# Nanobody design against a winged helix-turn-helix regulator

The target is a winged helix-turn-helix transcriptional regulator from Pseudomonadota.

Target sequence: MKAIAHPLRLKILCVLGEDQVSVQEIVEAVGTSQSNISQHLAILRDKGILSARKDANRVFYRVSDRRTLRLILLMREVFCGIPAPT

Starting nanobody, numbered sequentially along the chain: QVQLVESGGGSVQPGESLRLSCQASGRLRAFIAVAWYRQAPGKQRELVARILIGGSTDYGDSAWGRFTISRDNTRNTVYLQMTSLNVEDTAVYYCNGYKFSSGDDVDVVAYWGRGTQVTVSS

The predicted pose of the binder on its target:
């Protein structure tokens, strides 16, 4: 949980959700530099929270830690600011 | 400011299909979620469908099995394909998008289109 307490890492996790998302898409959604995003992605990967996959010249990330994924999906409004359905 | 513009509404007969479009004036990829809501006269606005930036989708109870949300990032457009329409689907359909607010928090800012009327009548 401590690895995801940083606001920028929380935004990254919200963007990922249960999907695979490219680094470029993460950068566009979060709105900071690619180097800054890559540093946080590396931290989350090194802690086993994310995994990376290369496809041609693009790198995709997904949440691989099941506890973190369950937390994101359960608490999406609180952690991500996305309103609950209806 | 980013704008969302709906199109594709109109009058159809029960059982027919209709596709709604929501075009973003900026980059669609900047939205973390894009959704369709609808509001019929005398009813509360309700979620119809939502698509997240990574492709995951959520559907409201009224849309289950009949409607499909999809996204085309090249055209900066989100679609709602509606099939097997009935008179209870008559409503104004609104496009809605969320972006992260600026700063260090994880809050979002909502953007709404003006809506497009769908009327289903025999």
């Amino acid at each position: 949980m401590k690895a995801i307490a940083h606001p920028l890492r929380l935004k990254i996790l919200c963007v990922l959700g249960e999907d695979q998302v490219s680094v470029q898409e993460i950068v566009e959604a979060v709105g900071t530099s690619q180097s800054n995003i890559s540093q946080h992605l590396a931290i989350l990967r090194d802690k086993g929270i994310l995994s990376a996959r290369k496809d041609a010249n693009r790198v995709f990330y997904r949440v691989s830690d099941r506890r973190t994924l369950r937390l994101i999906l359960l608490m999406r409004e609180v952690f991500c600011g996305i309103p609950a359905p209806t | 400011q980013v704008q969302l513009v709906e199109s594709g509404g109109g009058s159809v007969q029960p059982g027919e299909s209709l596709r709604l479009s929501c075009q973003a004036s900026g980059r669609l990829r900047a939205f973390i979620a894009v959704a369709w809501y609808r509001q019929a006269p005398g009813k509360q606005r309700e979620l119809v469908a939502r698509i997240l930036i990574g492709g995951s989708t959520d559907y409201g109870d009224s849309a289950w099995g009949r409607f499909t949300i999809s996204r085309d990032n090249t055209r900066n457009t989100v679609y709602l394909q509606m099939t097997s329409l009935n008179v209870e689907d008559t409503a104004v359909y609104y496009c809605n998008g969320y972006k992260f607010s600026s700063g260090d928090d994880v809050d979002v800012v909502a953007y709404w289109g003006r809506g497009t009327q769908v009327t289903v009548s025999s």

Every structure and outcome here comes from computational prediction, not from laboratory measurement.

## The target helices carrying Lys11, Val15 and Glu28

Step 1 makes Arg29→Tyr/Phe100→Ile in the binder. Arg29, in CDR1, lies against target Glu28 and forms a salt bridge with it, while Phe100, in CDR3, rests on target Lys11, Val15 and Val30. The change seems to hurt predicted binding, so the starting design remains the parent sequence, on which the next mutation is made. The variant cannot be placed reliably on the target. Branched isoleucine may fit poorly where a flat ring sat, but either mutation could be responsible.

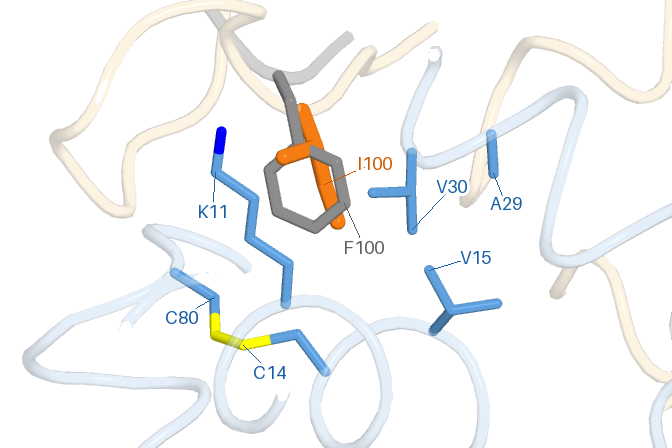
Phe100→Ile, with the old side chain in gray, the new one in orange, and target residues including Lys11, Val15 and Val30 in blue. Dashes in these pictures mark polar contacts in a single prediction; only those that persist from model to model count as bonds in the text.

In step 2 the binder is modified through Phe100→Met alone, replacing the ring that covers target Lys11, Val15 and Val30, and its predicted affinity holds steady. Methionine keeps only the Lys11 contact, but the backbone of binder Ser101 gains a hydrogen bond to that lysine, and binder Val106 reaches target Pro7. A flexible hydrophobic chain apparently suffices, perhaps because its neighbours compensate. The parent sequence keeps phenylalanine.

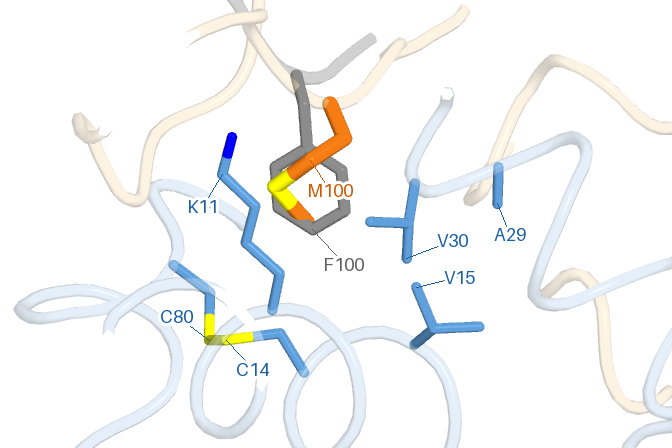
Phe100→Met beside target Lys11, Cys14, Val15 and Val30.

Step 3, Ile53→Val, shortens a CDR2 side chain that sits against target Val15. The variant is a keeper, predicted to bind better, and becomes the parent sequence. Valine touches the same target residue, so the contacts do not explain the gain; the smaller group may simply fit more comfortably.

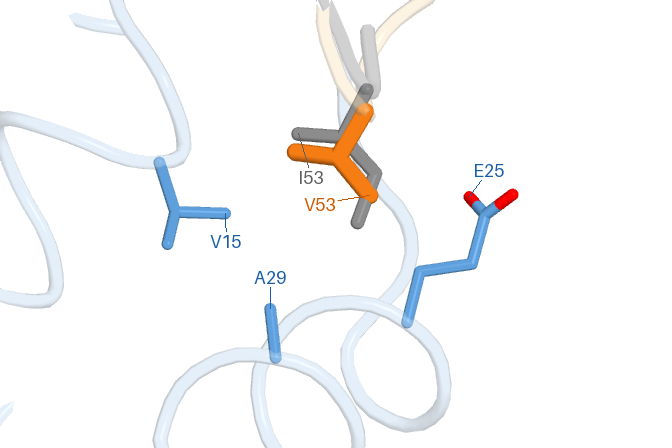
Ile53→Val beside target Val15, Glu25 and Ala29.

Step 4 is Gly55→Arg/Phe100→Asp. Binder Gly55, in CDR2, only grazes target Asp19, whereas Phe100 lies across target Lys11, Val15 and Val30. Relative to the parent sequence, the pair is predicted to be highly detrimental to binding and is discarded. No dependable model of the complex emerges. A carboxylate beside two valines is a plausible cause, though this step cannot separate it from the added arginine.

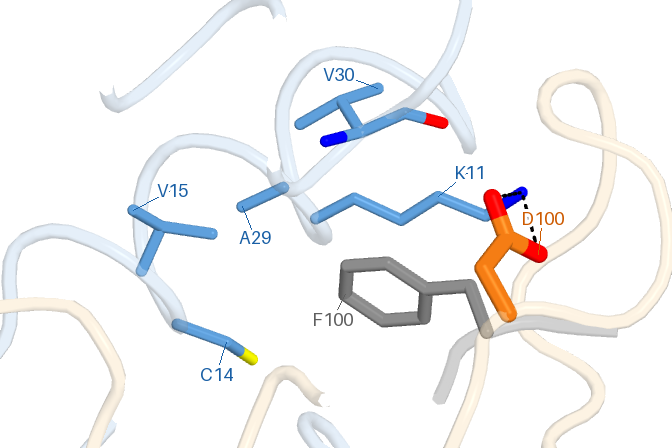
Phe100→Asp with target Lys11, Val15 and Val30.

Step 5, Arg29→Ala, removes the binder side chain that both leans on target Glu28 and pairs with its charge. The bottom line is that predicted binding is unaffected, and arginine stays. Alanine still touches the glutamate without a salt bridge, suggesting that this charge pair adds little, as is common where water competes for the charges.

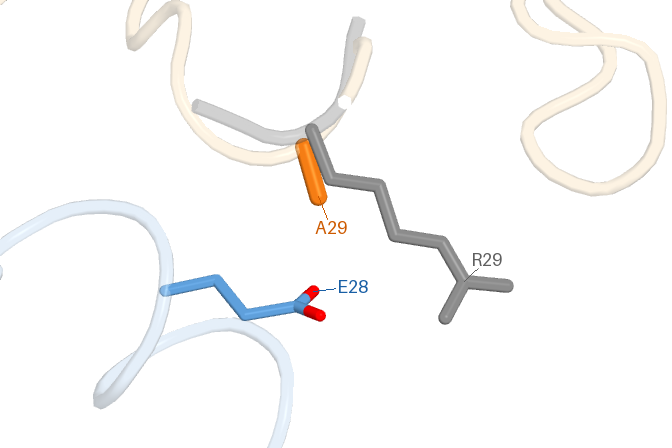
Arg29→Ala beside target Glu28.

## CDR2 and CDR3 around target Asp19 and Lys11

Step 6 makes Ser56→Ala in CDR2, where serine hydrogen-bonds to target Asp19 through both backbone and side chain. The change seems to weaken modelled binding and is not kept. The backbone bond survives and binder Phe100 picks up target Cys14, but the side-chain bond is gone. The hydroxyl, a good donor for a carboxylate, probably accounts for the difference.

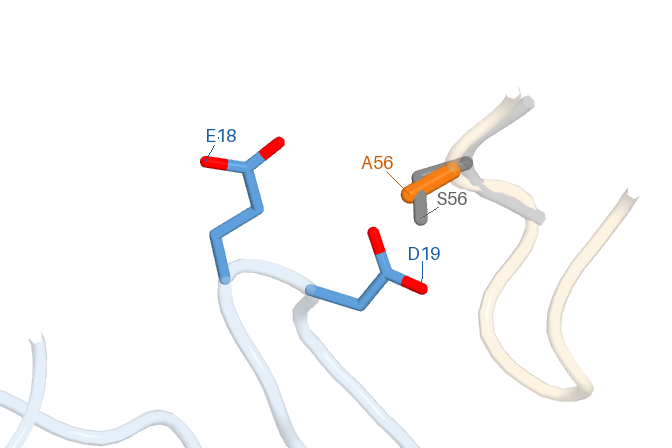
Ser56→Ala beside target Glu18 and Asp19.

Step 7 modifies CDR3 through Asp105→Pro, at a residue whose backbone hydrogen-bonds to target Lys11. Computed affinity holds steady, and the parent sequence is unchanged. Proline makes no lasting target contact, and binder Gly103 also loses its backbone bond to the lysine, while binder Phe100 gains contact with target Ala29. Either these bonds are worth little or the new packing offsets their loss.

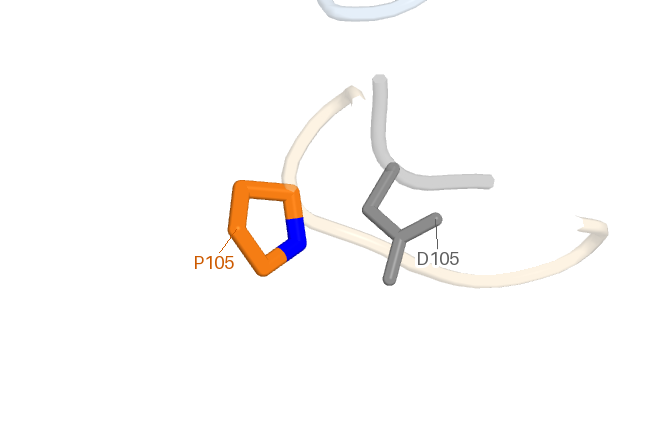
Asp105→Pro, with no target residue near enough to be drawn.

Step 8 makes Phe100→Asp by itself, again replacing the binder's ring over target Lys11, Val15 and Val30. This variant is one to drop, as it is predicted to bind far worse. It has no trustworthy bound arrangement. The likely costs are lost nonpolar packing and the removal of water from a charge, which the nearby lysine apparently cannot repay. Aspartate alone could therefore explain step 4.

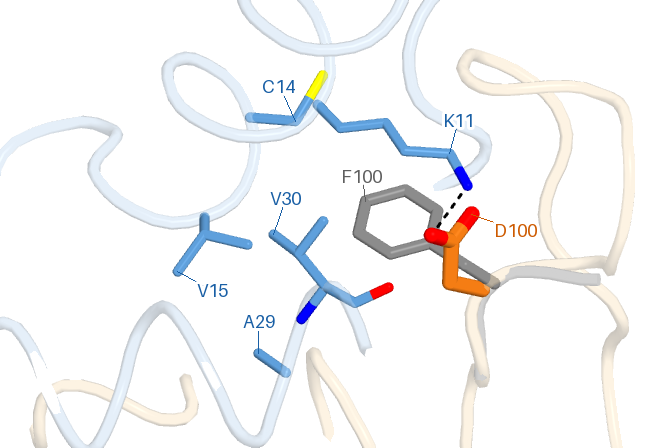
Phe100→Asp among target Lys11, Cys14, Val15, Ala29 and Val30.

Step 9 is Arg50→Met/Phe100→Ser. Arg50, in CDR2, lies against target Ile82 and hydrogen-bonds to the backbone of target Pro83, and binder Phe100 covers its usual patch. The pair is expected to be very harmful to binding and is set aside. Its placement is too uncertain to show contacts. Small, polar serine would plausibly leave the patch uncovered, although losing the arginine may also contribute.

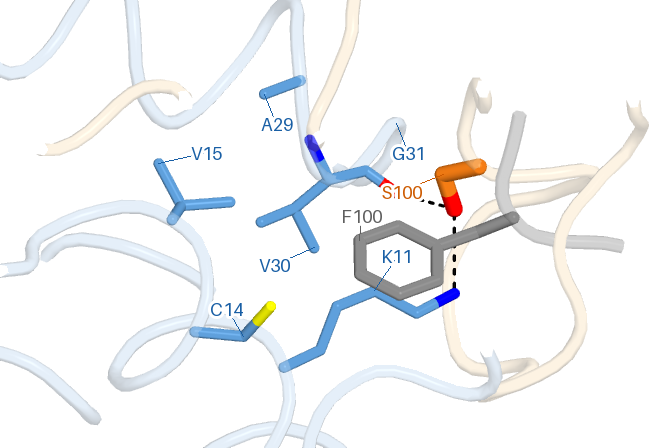
Phe100→Ser with target Lys11, Val15, Val30 and Gly31.

## CDR1, CDR2 and the rim of the interface

Step 10 makes Val34→Leu/Leu52→Met. Val34, in CDR1, has no persistent target contact, and Leu52, in CDR2, just brushes target Asp19 and Arg76. The bottom line is improved predicted binding, and both mutations join the parent sequence. Binder Leu34 still makes no steady contact, while Met52 adds a light touch on target Ile82, which binder Arg50 stops packing against. These small shifts do not explain the gain. Better internal packing or the reach of methionine might, but neither mutation is tested alone.

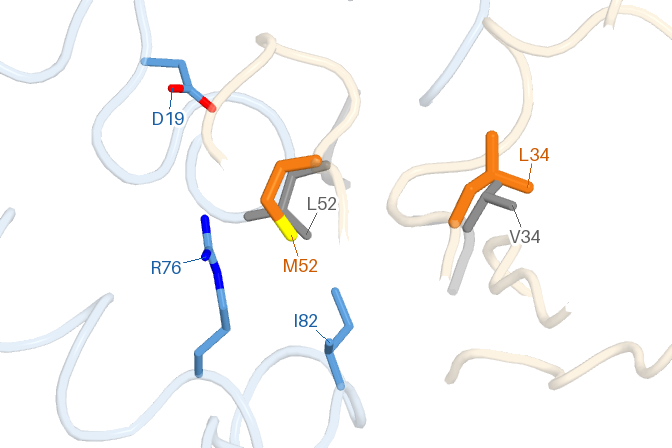
Val34→Leu/Leu52→Met with target Asp19, Arg76 and Ile82.

Step 11 repeats Arg29→Ala on the new parent sequence, where the arginine still contacts target Glu28 and forms a salt bridge with it. The change seems to do nothing for predicted binding and is not adopted. Alanine again stays against the glutamate, so the charge still looks dispensable.

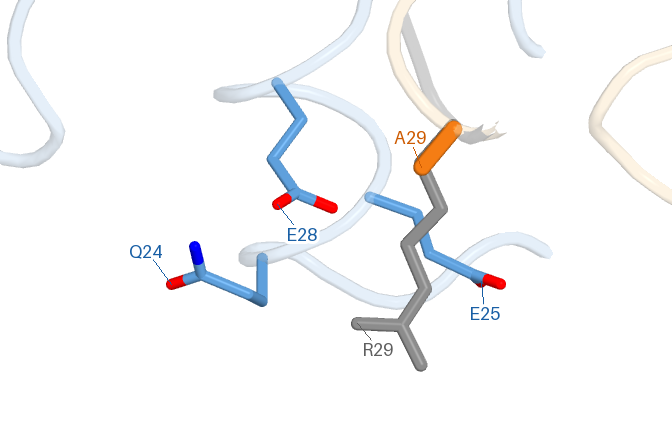
Arg29→Ala with target Gln24, Glu25 and Glu28.

Step 12 alters the binder through Ile32→Val/Gly54→Gln. Ile32, in CDR1, rests on target Ile82, and Gly54, in CDR2, skims target Asp19, Gln20 and Val21. Predicted affinity falls sharply, and the pair is rejected. Val32 keeps its contact, and Gln54 hydrogen-bonds to target Asp19 while lying against it and Val21. However, binder Ser56 loses its contact with target Glu18 and its backbone bond to Asp19, and binder Tyr98 leaves target Pro83. Glutamine may gain its contacts by displacing more useful ones, though the shorter residue 32 could share the blame.

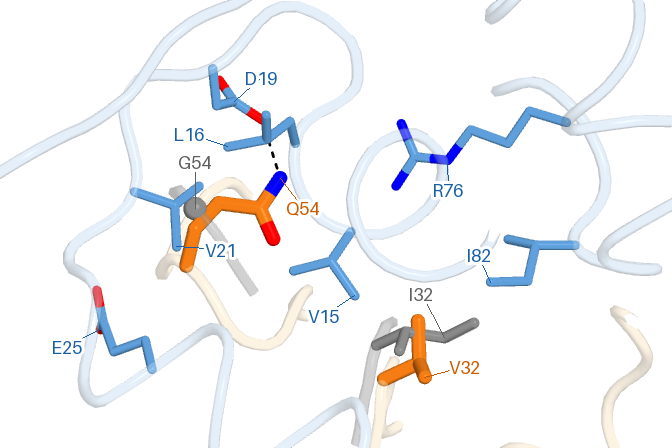
Ile32→Val/Gly54→Gln with target Asp19, Val21 and Ile82.

Step 13, Asp104→Asn, neutralizes a CDR3 residue in marginal contact with target Pro7 and Lys11. The variant shows no predicted gain or loss and is left behind. Asparagine grazes only Pro7, and binder Arg50 regains target Ile82. The charge at position 104 is probably too peripheral to matter.

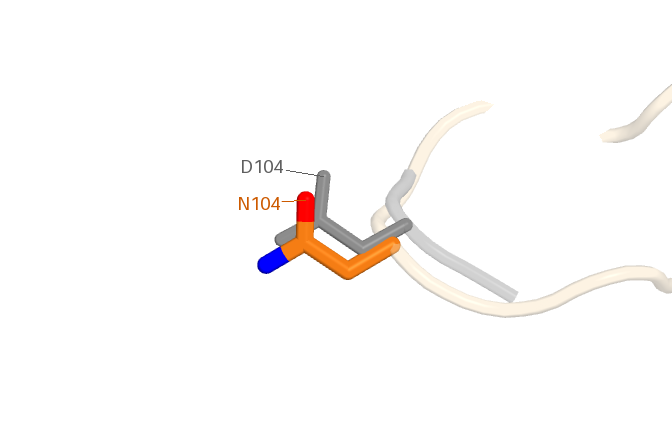
Asp104→Asn, with no target residue within drawing distance.

Step 14 is Arg27→Asn, at another CDR1 arginine that forms a salt bridge with target Glu28. Relative to the parent sequence, it is expected to be neutral for binding, and arginine is retained. Asparagine hydrogen-bonds to the same glutamate, which suggests that an uncharged donor serves about as well.

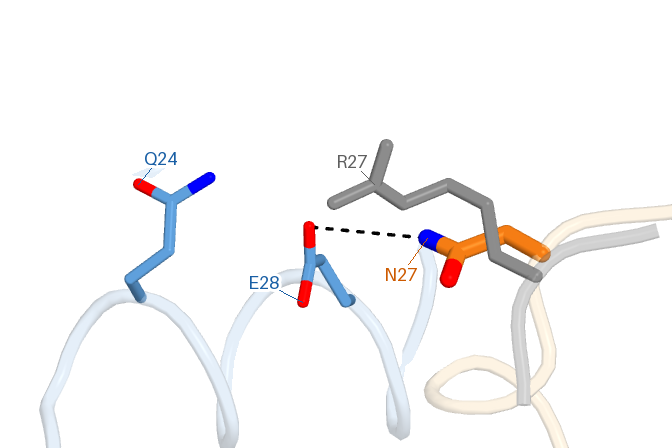
Arg27→Asn beside target Gln24 and Glu28.

Step 15, Gly55→Tyr, adds a large ring where the binder only brushes target Asp19. The net result is no change in computed binding, and glycine stays. Tyrosine makes glancing contact with target Asp19 and Glu25, and binder Arg50 again settles against target Ile82. There appears to be room for bulk here but little surface for it to bury.

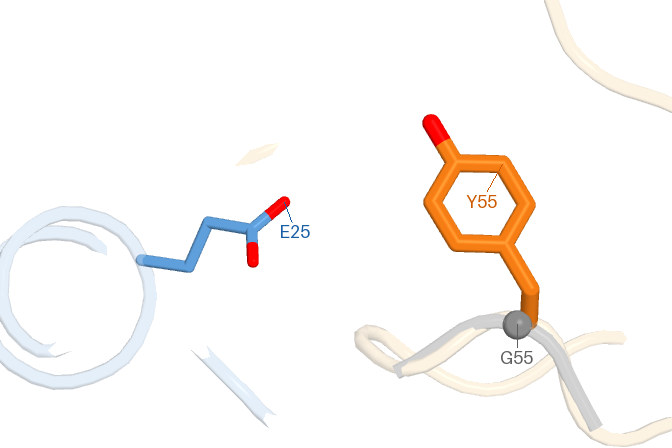
Gly55→Tyr beside target Glu25.

## The target's C-terminal loop and acidic edge

Step 16 makes Tyr98→Lys in CDR3, replacing a ring that lies against target Pro83. The change seems to help predicted binding greatly and enters the parent sequence. Lysine hydrogen-bonds to the backbone of target Gly81. Binder Arg50, Phe100 and Val106 gain packing against target Ile82, Cys80 and Phe79 respectively, while binder Val108 loses it with Gly81. That glycine follows the end of a helix, where free carbonyl oxygens tend to welcome a positive donor. Lysine may exploit this, and removing the ring may also let the surrounding surfaces close together.

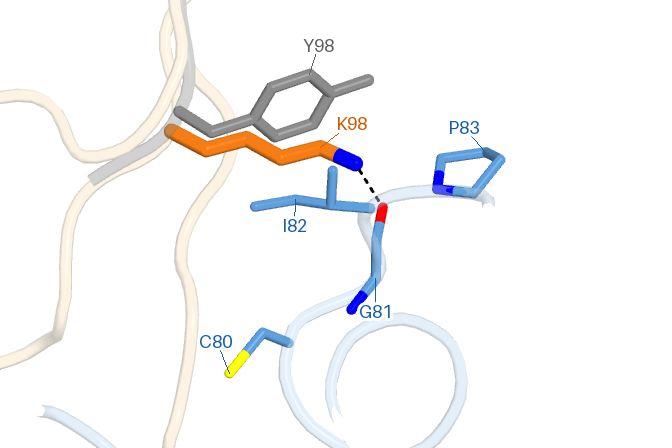
Tyr98→Lys with target Cys80, Gly81, Ile82 and Pro83.

Step 17 modifies the binder through Arg29→Ala again, with the arginine now forming its salt bridge to target Glu25 while resting on Glu28. Modelled affinity holds steady, so the parent sequence stands. Alanine keeps only the Glu28 contact, implying that the bridge adds little with either glutamate.

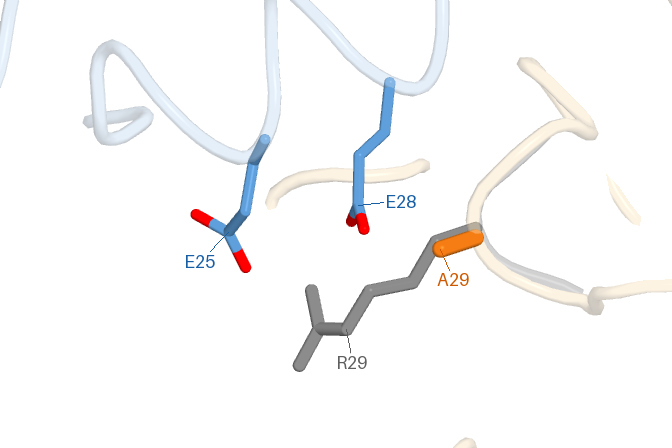
Arg29→Ala beside target Glu25 and Glu28.

Step 18, Ala30→Ile, enlarges a CDR1 residue that hardly reaches target Glu28 and Ala29. The variant brings neither gain nor loss in predicted binding and is not carried forward. Isoleucine touches the same residues just as lightly, so its extra nonpolar surface probably goes unused.

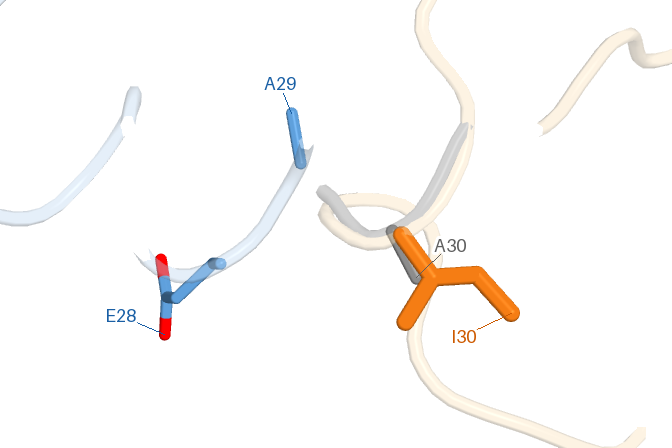
Ala30→Ile beside target Glu28 and Ala29.

## The interface as a whole

The best design carries Val34→Leu/Leu52→Met/Ile53→Val/Tyr98→Lys and is predicted to bind far better than the starting nanobody.

Final sequence: QVQLVESGGGSVQPGESLRLSCQASGRLRAFIALAWYRQAPGKQRELVARIMVGGSTDYGDSAWGRFTISRDNTRNTVYLQMTSLNVEDTAVYYCNGKKFSSGDDVDVVAYWGRGTQVTVSS

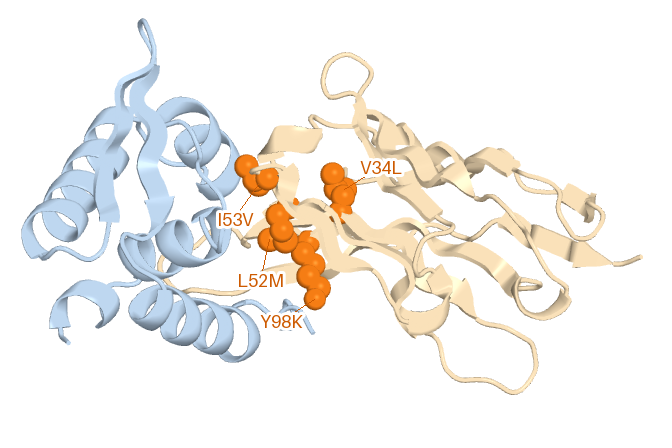
The final complex, with the target in pale blue, the binder in pale orange, and side chains that differ from the start as orange spheres.

The predictions favor a binder that covers the target's nonpolar helical patch and hydrogen-bonds to the loops beside it. Binder position 100 suits a large hydrophobic side chain: phenylalanine covers target Lys11, Val15, Val30 and Cys80, and methionine is tolerated in the starting design. Binder Val106 extends this surface over target Pro7, Leu10, Lys11 and Phe79, though it is never varied. At binder position 98, lysine reaching the backbone of target Gly81 is strongly preferred to tyrosine.

In CDR2, the predictions favor valine over isoleucine at 53, against target Val15, and a serine hydroxyl at 56 for target Asp19. Binder Leu34 and Met52 are supported only as a pair, with the methionine ending up against target Arg76 and Ile82. The single mutations tried at binder positions 27, 29, 30, 55, 104 and 105 make little predicted difference, even when they remove a salt bridge.

The clearest thing to avoid is aspartate at binder position 100. Isoleucine or serine there, methionine at 50, valine at 32 and glutamine at 54 are also suspect, though each appears only in a double mutation. On these predictions, the safer binder keeps Ile32, Arg50, Gly54 and Phe100.